# Side-chain edits in a nanobody designed against Ordospora frataxin

The target was frataxin from Ordospora, a member of a protein family involved in iron–sulfur cluster assembly.

Target sequence: MKQETEGMVSKVLYHKLANNALEALSERLDDEFIDAEQDYKDGNLQVKIQDIGEYVFNKQPYTMQIWASSPVTGPRKFDINRDGWTDSRSGVSLQSYIDRELEQIKMKQKRTSNGQ

The starting binder was a 124-residue nanobody: QVQLVESGGGLVQAGGSLRLSCAASGRTSSLKVMGWFRQAPGKEREFVAAIRLGFGSTYYADSVKGRFTISRDNAKNTVYLQMNSLKPEDTAVYYCAAKRRLRLYFSPEEADYWGQGTQVTVSS

Folding the sequences together gives this model.
């Protein structure tokens, strides 16, 4: 019944889920940062946010992960499971991760604008 | 500066098919999303379909889901709308639109560039 997917995620399923995740991140970051420069090529999403730095999200098919590089909080690795994408070490969801990243960026941008 | 040129419109019987093309020229490297809108006589311009040029992801209006397919050829800077199982209600001028923002769905006000339109007429 479930033995076809038990114990492993197929490459096809991994790529579908990872592509969907990268696309959702891309859309989320475009909505939040109208002037950010984005580039997507072959499973590598780069987002350059002025005065913050560059995010990189890339697929890692051989480990079935998404790797993230934040200019604010550093590197993270996300595993795919039935609850979605979660941080390999902490278990924090990809959604919670990006929510927290965006909150930190917005706080940093407010201080820069006000601090002059 | 981008120019969009539609082609492939025409007259077709209900149940038939047409394929629309939209070729983009000029400074196309900034374009992120291309799509199709349509305007029937006496109605407002409405969204039909869009495709994200980088990711290839697509979005469709409910009225065309399952019947229309948007696709792209990035080497030719061209998007296509394959329209199958056409109904008289699909009769409209079809407009190609493009924008520099990555968000897939968009309203007419968000389009940065428009084509001049191509007529599609579906007879019963």
């Amino acid at each position: 019944m479930k033995q076809e997917t038990e114990g492993m995620v197929s490459k096809v399923l991994y790529h579908k889920l990872a592509n969907n995740a990268l696309e959702a991140l891309s859309e989320r970051l475009d909505d939040e940062f109208i002037d950010a420069e984005q580039d997507y090529k072959d499973g590598n999403l780069q987002v350059k946010i002025q005065d913050i730095g560059e995010y990189v999200f890339n697929k890692q098919p051989y480990t079935m992960q998404i790797w993230a590089s934040s200019p604010v909080t550093g590197p993270r690795k996300f595993d795919i499971n039935r609850d979605g994408w979660t941080d390999s070490r902490s278990g924090v969801s990809l959604q919670s991760y990006i929510d927290r990243e965006l909150e930190q960026i917005k706080m940093k941008q407010k201080r820069t604008s006000n601090g002059q | 500066q981008v120019q969009l040129v539609e082609s492939g419109g025409g007259l077709v019987q209900a149940g038939g098919s047409l394929r629309l093309s939209c070729a983009a020229s000029g400074r196309t490297s900034s374009l992120k999303v291309m799509g199709w809108f349509r305007q029937a006589p006496g109605k407002e311009r409405e969204f039909v379909a869009a495709i994200r040029l980088g990711f290839g992801s697509t979005y469709y209006a409910d009225s065309v889901k399952g019947r229309f397919t948007i696709s792209r050829d990035n080497a030719k800077n061209t998007v296509y709308l394959q329209m199958n199982s056409l109904k008289p209600e699909d009769t409209a001028v079809y407009y190609c639109a493009a924008k520099r923002r990555l968000r897939l769905y968009f309203s007419p006000e968000e389009a940065d560039y428009w084509g001049q339109g191509t007529q599609v007429t579906v007879s019963s």

The site on the target comprised a helical face (Asn19, Leu22, Glu23, Ser26, Glu27, Asp30, Asp31), a loop (Phe33 to Ala36) and strand residues (Glu37 to Tyr40, Leu45). It was strongly acidic, with interspersed hydrophobic side chains. Numbering runs sequentially along each chain and follows no antibody scheme.

All structures and binding effects described here were computed and would need to be confirmed by experiment. Each variant was compared with its parent sequence, the best design up to that point.

## R52A/R103N

Editing the binder by R52A/R103N was predicted to make it bind less strongly. In the parent sequence, Arg52 in CDR2 formed salt bridges with target Glu23 and Glu27. Arg103 in CDR3 paired with target Asp31 and hydrogen-bonded through its backbone to Asp30. The variant could not be placed reliably. Losing positive charge against an acidic helix was a plausible cause, although the edits were not separated.

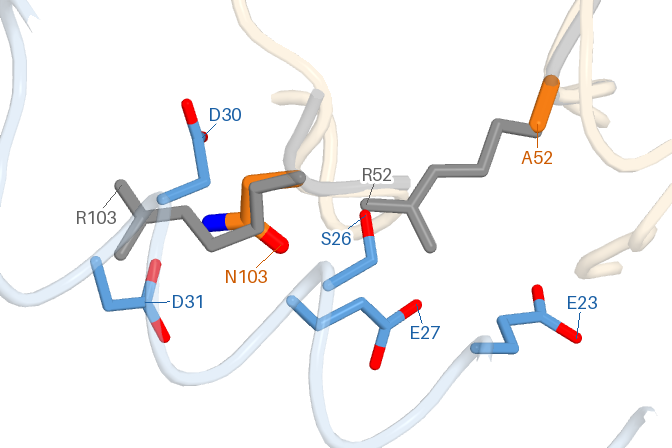
R52A/R103N laid onto the parent pose near target Glu23, Glu27, Asp30 and Asp31, with old side chains gray, new ones orange and target residues blue. Dashes in these pictures mark polar contacts in a single prediction; the text follows the consensus of the predictions, so the two can differ.

## F55M/R101N

The F55M/R101N variant showed reduced predicted binding. Phe55 in CDR2 had rested against target Leu22, Glu23, Ser26 and Tyr40. Arg101 in CDR3 had engaged the side chain and backbone of target Asp30 and lain against Ile34. No dependable binding mode emerged. Methionine lacks the flat ring, and asparagine the reach and charge, so either edit could have been responsible.

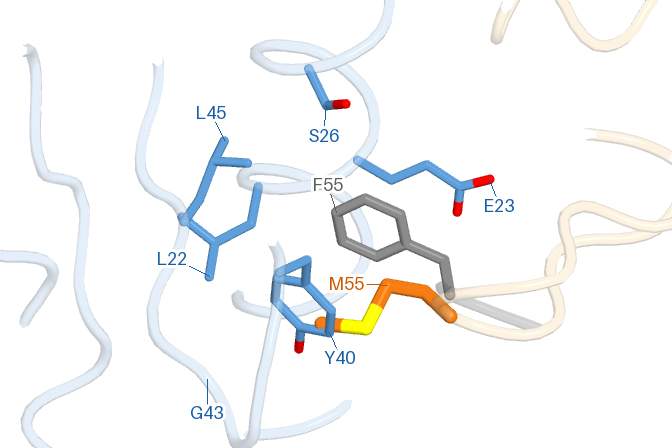
F55M laid onto the parent pose beside target Leu22, Glu23, Ser26 and Tyr40.

## L102K

For this binder, L102K was predicted to hinder binding. Leu102 in CDR3 had packed against target Asp30 and Gln38, with a backbone hydrogen bond to Asp30. The lysine variant had no well-defined position on the target. Despite the surrounding acids, this spot appeared to suit leucine's compact, branched shape better than a long charged chain.

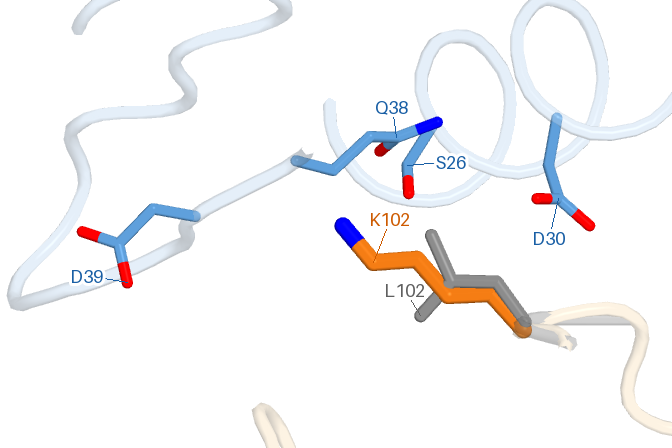
L102K laid onto the parent pose near target Ser26, Asp30 and Gln38.

## S57D/L102F

In the S57D/L102F variant, modelled recognition of the target was poorer than in the parent sequence, and the pose was uncertain. Ser57 in CDR2 had hydrogen-bonded to target Glu23, which an aspartate would be expected to repel. Phenylalanine also added bulk where Leu102 had met target Asp30 and Gln38. This variant could not distinguish the two effects.

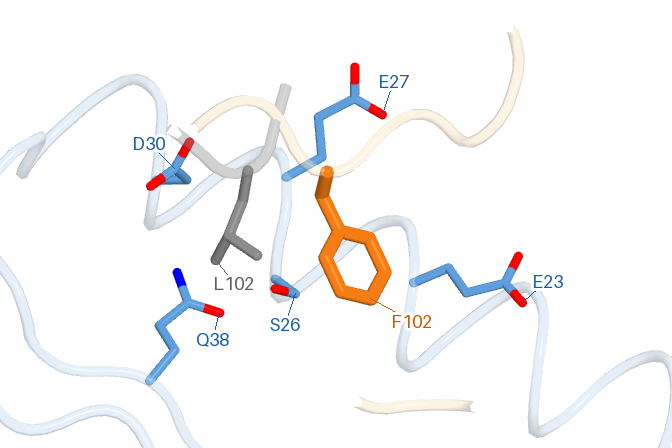
L102F near target Ser26, Glu27, Asp30 and Gln38.

## G54S

G54S was computed to be favorable for binding. Both glycine and serine at this CDR2 position only grazed target Tyr40. Elsewhere, binder Lys32 gained a salt bridge with target Asp30, and Leu102 gained contact with target Ser26. Serine may have restricted the flexible loop and helped seat its neighbors. The edit was carried forward.

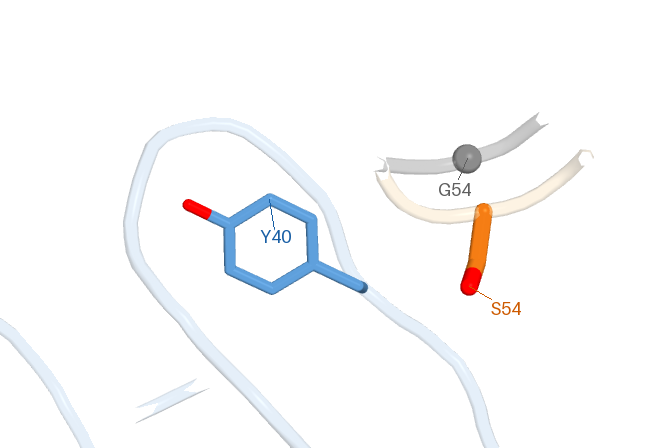
G54S beside target Tyr40.

## Y105E

With Y105E, the binder was predicted to bind about as strongly as before. Neither tyrosine nor glutamate at this CDR3 position made a persistent contact with the target, which probably explained why an added negative charge was tolerated. The parent sequence was retained.

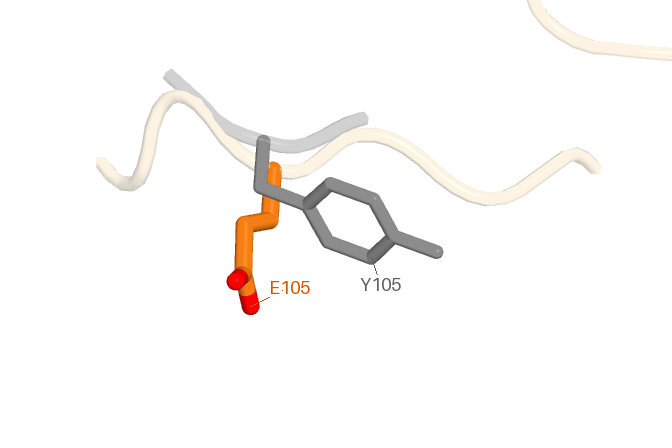
Y105E, with no target residue close enough to be drawn.

## S57L

The S57L variant showed greatly reduced predicted binding and could not be positioned with confidence. Leucine removed the hydroxyl through which Ser57 had bonded to target Glu23. A larger nonpolar group would probably crowd that carboxylate while offering it no polar partner.

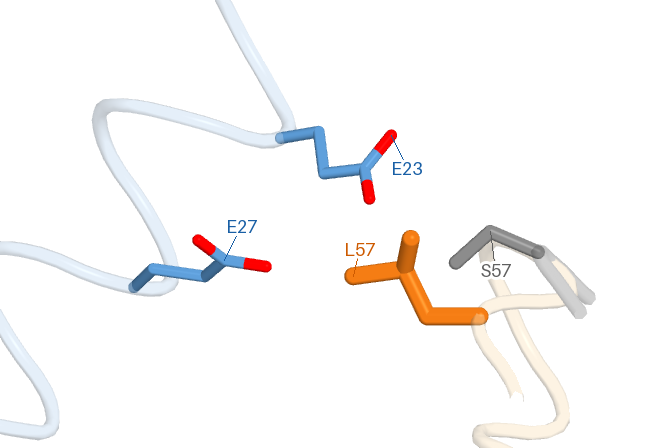
S57L near target Glu23 and Glu27.

## F55V

For this binder, F55V was predicted to hinder binding severely, and no reliable complex resulted. The Phe55 ring had spanned target Leu22, Glu23, Ser26 and Tyr40. Valine is also hydrophobic but was probably too short to cover this patch, suggesting that size and shape mattered as well as nonpolar character.

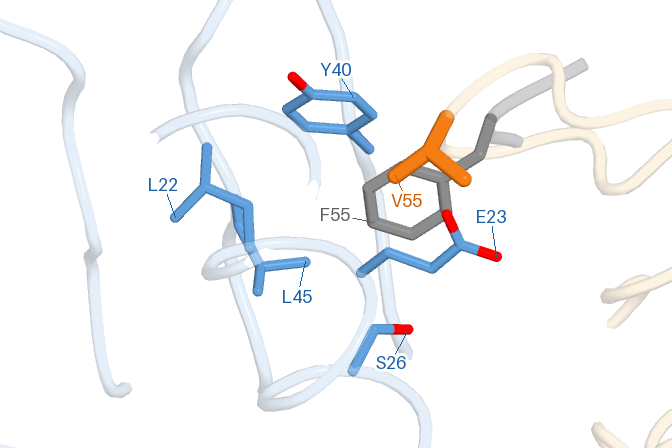
F55V beside target Leu22, Glu23, Ser26, Tyr40 and Leu45.

## L31I/R52N

In the L31I/R52N variant, modelled recognition was about equal to that of the parent sequence. Position 31 in CDR1 made no lasting target contact with either side chain. Arg52 had formed salt bridges with target Glu23 and Glu27, whereas Asn52 only brushed Glu23. Those bridges therefore appeared dispensable, perhaps because exposed ion pairs compete with water, although compensation by L31I was not excluded. Neither edit was kept.

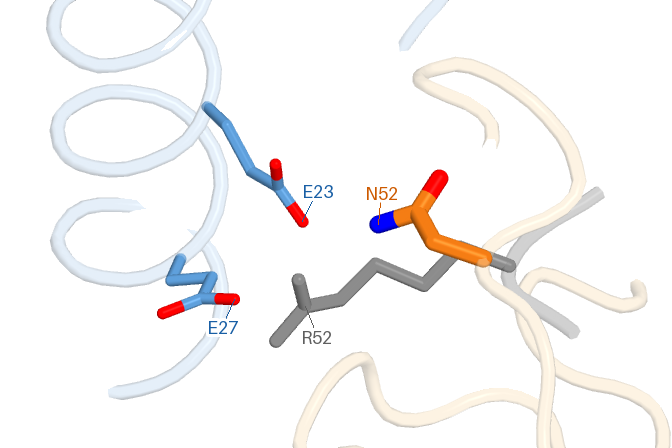
R52N near target Glu23 and Glu27.

## K32L

K32L was computed to be unfavorable for binding. Lys32 in CDR1 had formed a salt bridge with target Asp30, which leucine cannot make, and the variant's placement became uncertain. This charge pair seemed harder to give up than those of Arg52, possibly because Asp30 lay at the center of the interface.

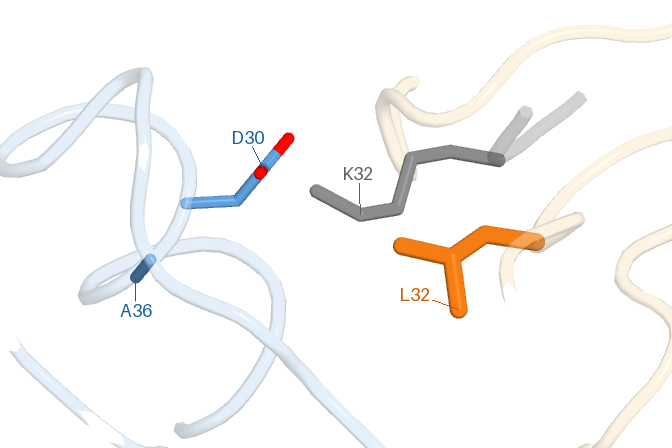
K32L near target Asp30 and Ala36.

## S57I

Editing the binder by S57I was predicted to make it bind far less strongly, again without a dependable pose. Like leucine, isoleucine could not replace the hydrogen bond from Ser57 to target Glu23. Together with the aspartate-containing variant, these results suggested a preference for a small, uncharged hydrogen-bond donor.

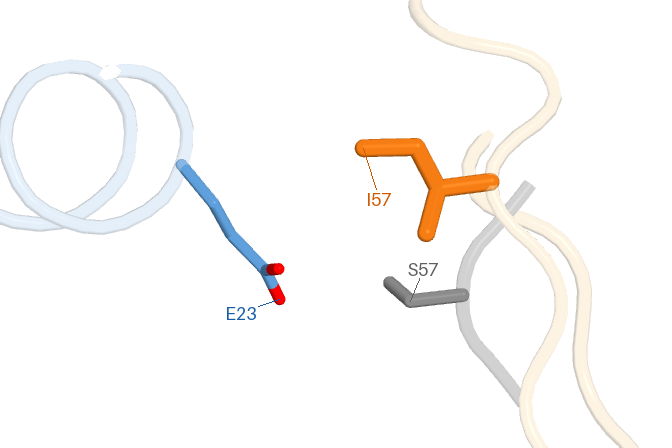
S57I beside target Glu23.

## L102R

The L102R variant showed sharply reduced predicted binding and no well-defined binding mode. In this parent sequence, Leu102 lay against target Ser26, Glu27 and Asp30 and kept its backbone bond to Asp30. As with lysine, nearby acids did not make a positive charge useful, probably because the position depended on a close fit against the helix.

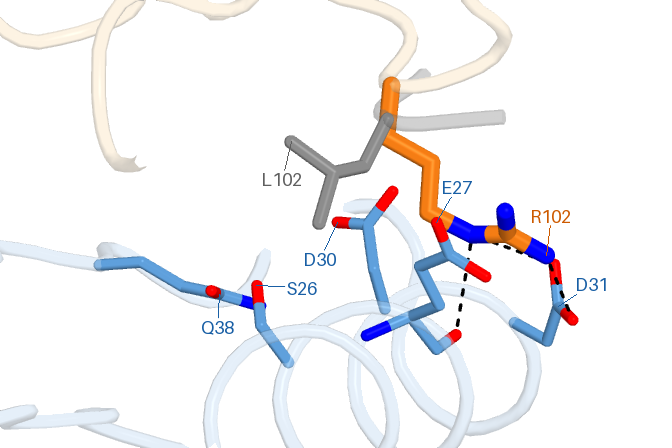
L102R near target Ser26, Glu27, Asp30 and Asp31.

## L104P/Y105E

For this binder, L104P/Y105E was predicted to help binding greatly. Neither CDR3 position contacted the target consistently, before or after. However, Arg52 shifted its packing from target Glu23 to Glu27, Arg103 also settled against Glu27, and Phe55 reached target Leu45.

Because Y105E alone had been neutral, the gain probably came from L104P, by itself or together with the glutamate. Proline restricts the backbone and may have held CDR3 in a shape suited to the site. Both edits were carried forward.

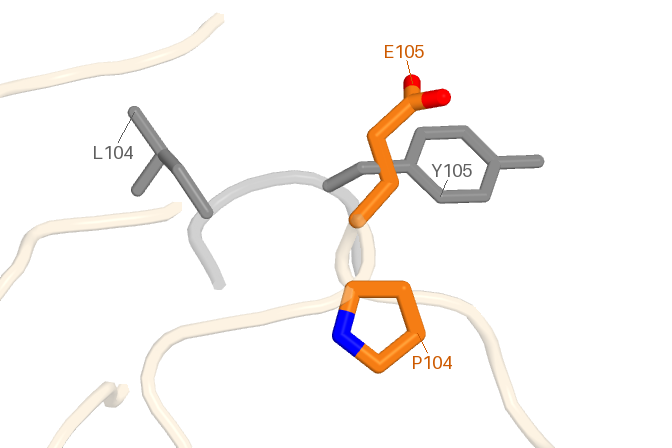
L104P/Y105E with the old binder laid onto the new pose and no target residue close enough to be drawn.

## S54G

In the S54G variant, modelled recognition was far poorer than in the parent sequence. Ser54 now rested against target Asp39, whereas glycine made only a glancing contact with Tyr40. Binder Arg52 also lost its packing against target Glu27. New contacts from Lys32 to target Gln38 and from Arg101 to Asp30 did not compensate. The reversal supported the earlier preference for serine, which was retained.

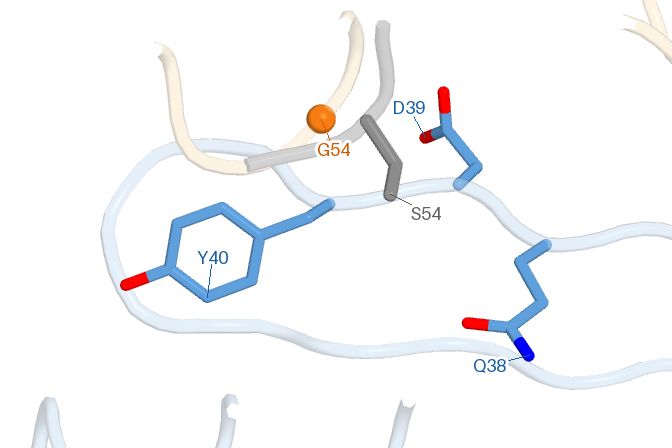
S54G near target Gln38, Asp39 and Tyr40.

## S30I

S30I was computed to be favorable for binding. Ser30 in CDR1 had made no stable contact, whereas isoleucine packed against Asp35 in the target loop. Binder Lys32 gained contact with target Gln38, while Arg103 lost its packing against Glu27. The larger side chain probably extended the interface by covering the nonpolar part of Asp35. The edit was carried forward.

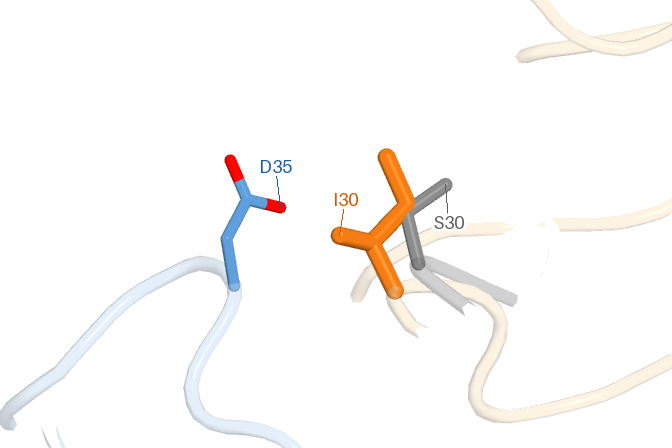
S30I beside target Asp35.

## I30S/S107G

With I30S/S107G, the binder was predicted to bind far less strongly. Restoring serine removed the contact with target Asp35. Binder Ser29 also lost its hydrogen bond and packing with target Glu37, and Lys32 no longer packed against Asp30. Position 107 in CDR3 had no consistent target contact in either form. The pattern suggested a loosened CDR1, although added flexibility from Gly107 may have contributed.

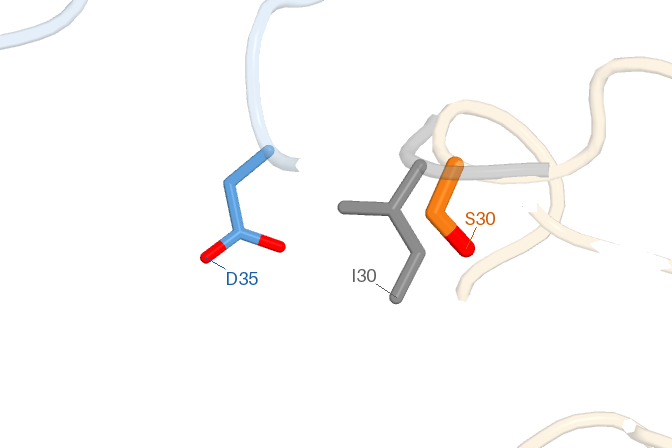
I30S beside target Asp35.

## R101V

The R101V variant showed greatly reduced predicted binding and could not be placed reliably. Arg101 had hydrogen-bonded to the backbone of target Asp30 and Asp31 while lying against Ile34. Valine, like the asparagine tried earlier, probably lacked the length to do both, and its side chain offered no hydrogen-bond donor.

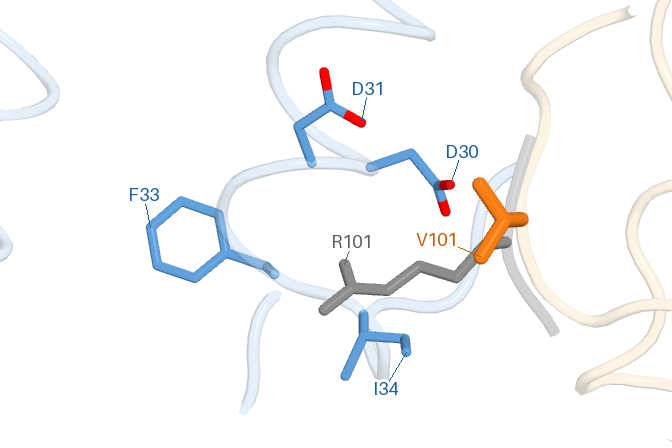
R101V near target Asp30, Asp31, Phe33 and Ile34.

## L102F

For this binder, L102F alone was predicted to hinder binding severely. Phenylalanine preserved leucine's packing against target Glu27 and Asp30 and the backbone bond to Asp30, and it also touched Ser26. The contacts therefore did not explain the loss. The bulkier ring may have fitted with strain, consistent with leucine being preferred over every replacement tried.

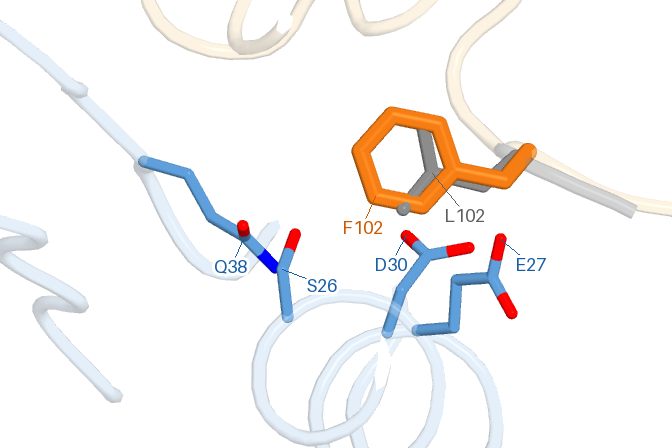
L102F near target Ser26, Glu27, Asp30 and Gln38.

## R100I

In the R100I variant, modelled recognition was far poorer than in the parent sequence. Arg100 in CDR3 had lain against target Ile34 and formed a salt bridge with Asp35, whereas isoleucine only skimmed these residues and Asp30. Binder Ile30 and Lys32 also lost their packing against target Asp35 and Asp30, respectively. A new salt bridge from binder Arg27 to target Glu37 did not make up the difference. Arginine's reach and charge probably secured the target loop for neighboring residues as well.

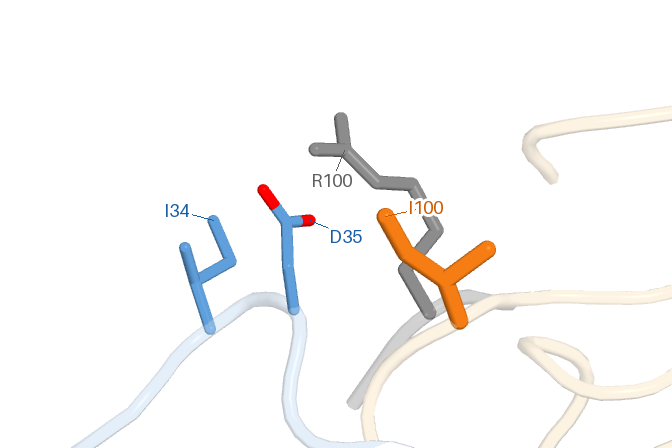
R100I near target Ile34 and Asp35.

## Final design

The best design combined S30I, G54S, L104P and Y105E. It was predicted to bind far better than the starting nanobody, with a confidently modelled interface.

Final sequence: QVQLVESGGGLVQAGGSLRLSCAASGRTSILKVMGWFRQAPGKEREFVAAIRLSFGSTYYADSVKGRFTISRDNAKNTVYLQMNSLKPEDTAVYYCAAKRRLRPEFSPEEADYWGQGTQVTVSS

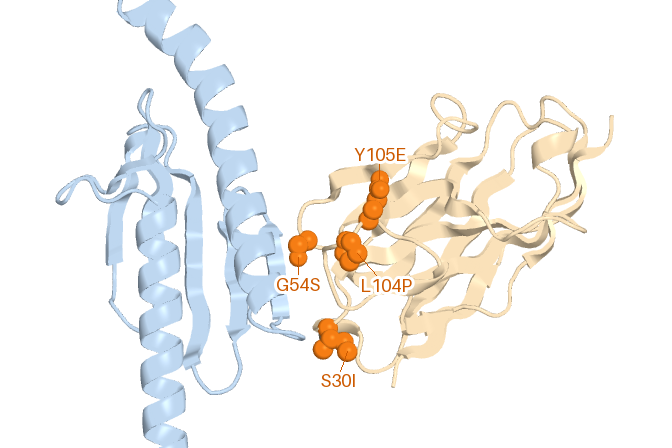
The final complex, with the target pale blue, the binder pale orange and side chains that differ from the start shown as orange spheres.

## What the predictions favored at this site

The predictions favored long, positively charged binder side chains around the end of the target helix and the following loop. Lys32 paired with target Asp30, Arg100 with Asp35, and Arg101 with the backbone of Asp30 and Asp31. Arg103 paired with target Asp31 but was never edited alone, while Arg52 appeared replaceable by asparagine.

Other binder positions called for a particular shape: a broad aromatic ring at 55 over target Leu22, Tyr40 and Leu45, leucine at 102 against Glu27 and Asp30, and isoleucine at 30 against Asp35. Serine was favored at 57 for bonding to target Glu23, and at 54, where it bonded to the Gln38 backbone in the final model. Pro104, accompanied by Glu105, appeared to support the interface indirectly.

The changes to avoid, according to these predictions, were hydrophobic replacements at binder positions 32, 57, 100 and 101, a small side chain at 55, glycine at 54, and a basic or aromatic residue at 102. Even on this acidic surface, positive charge appeared useful only where the side chain also fitted.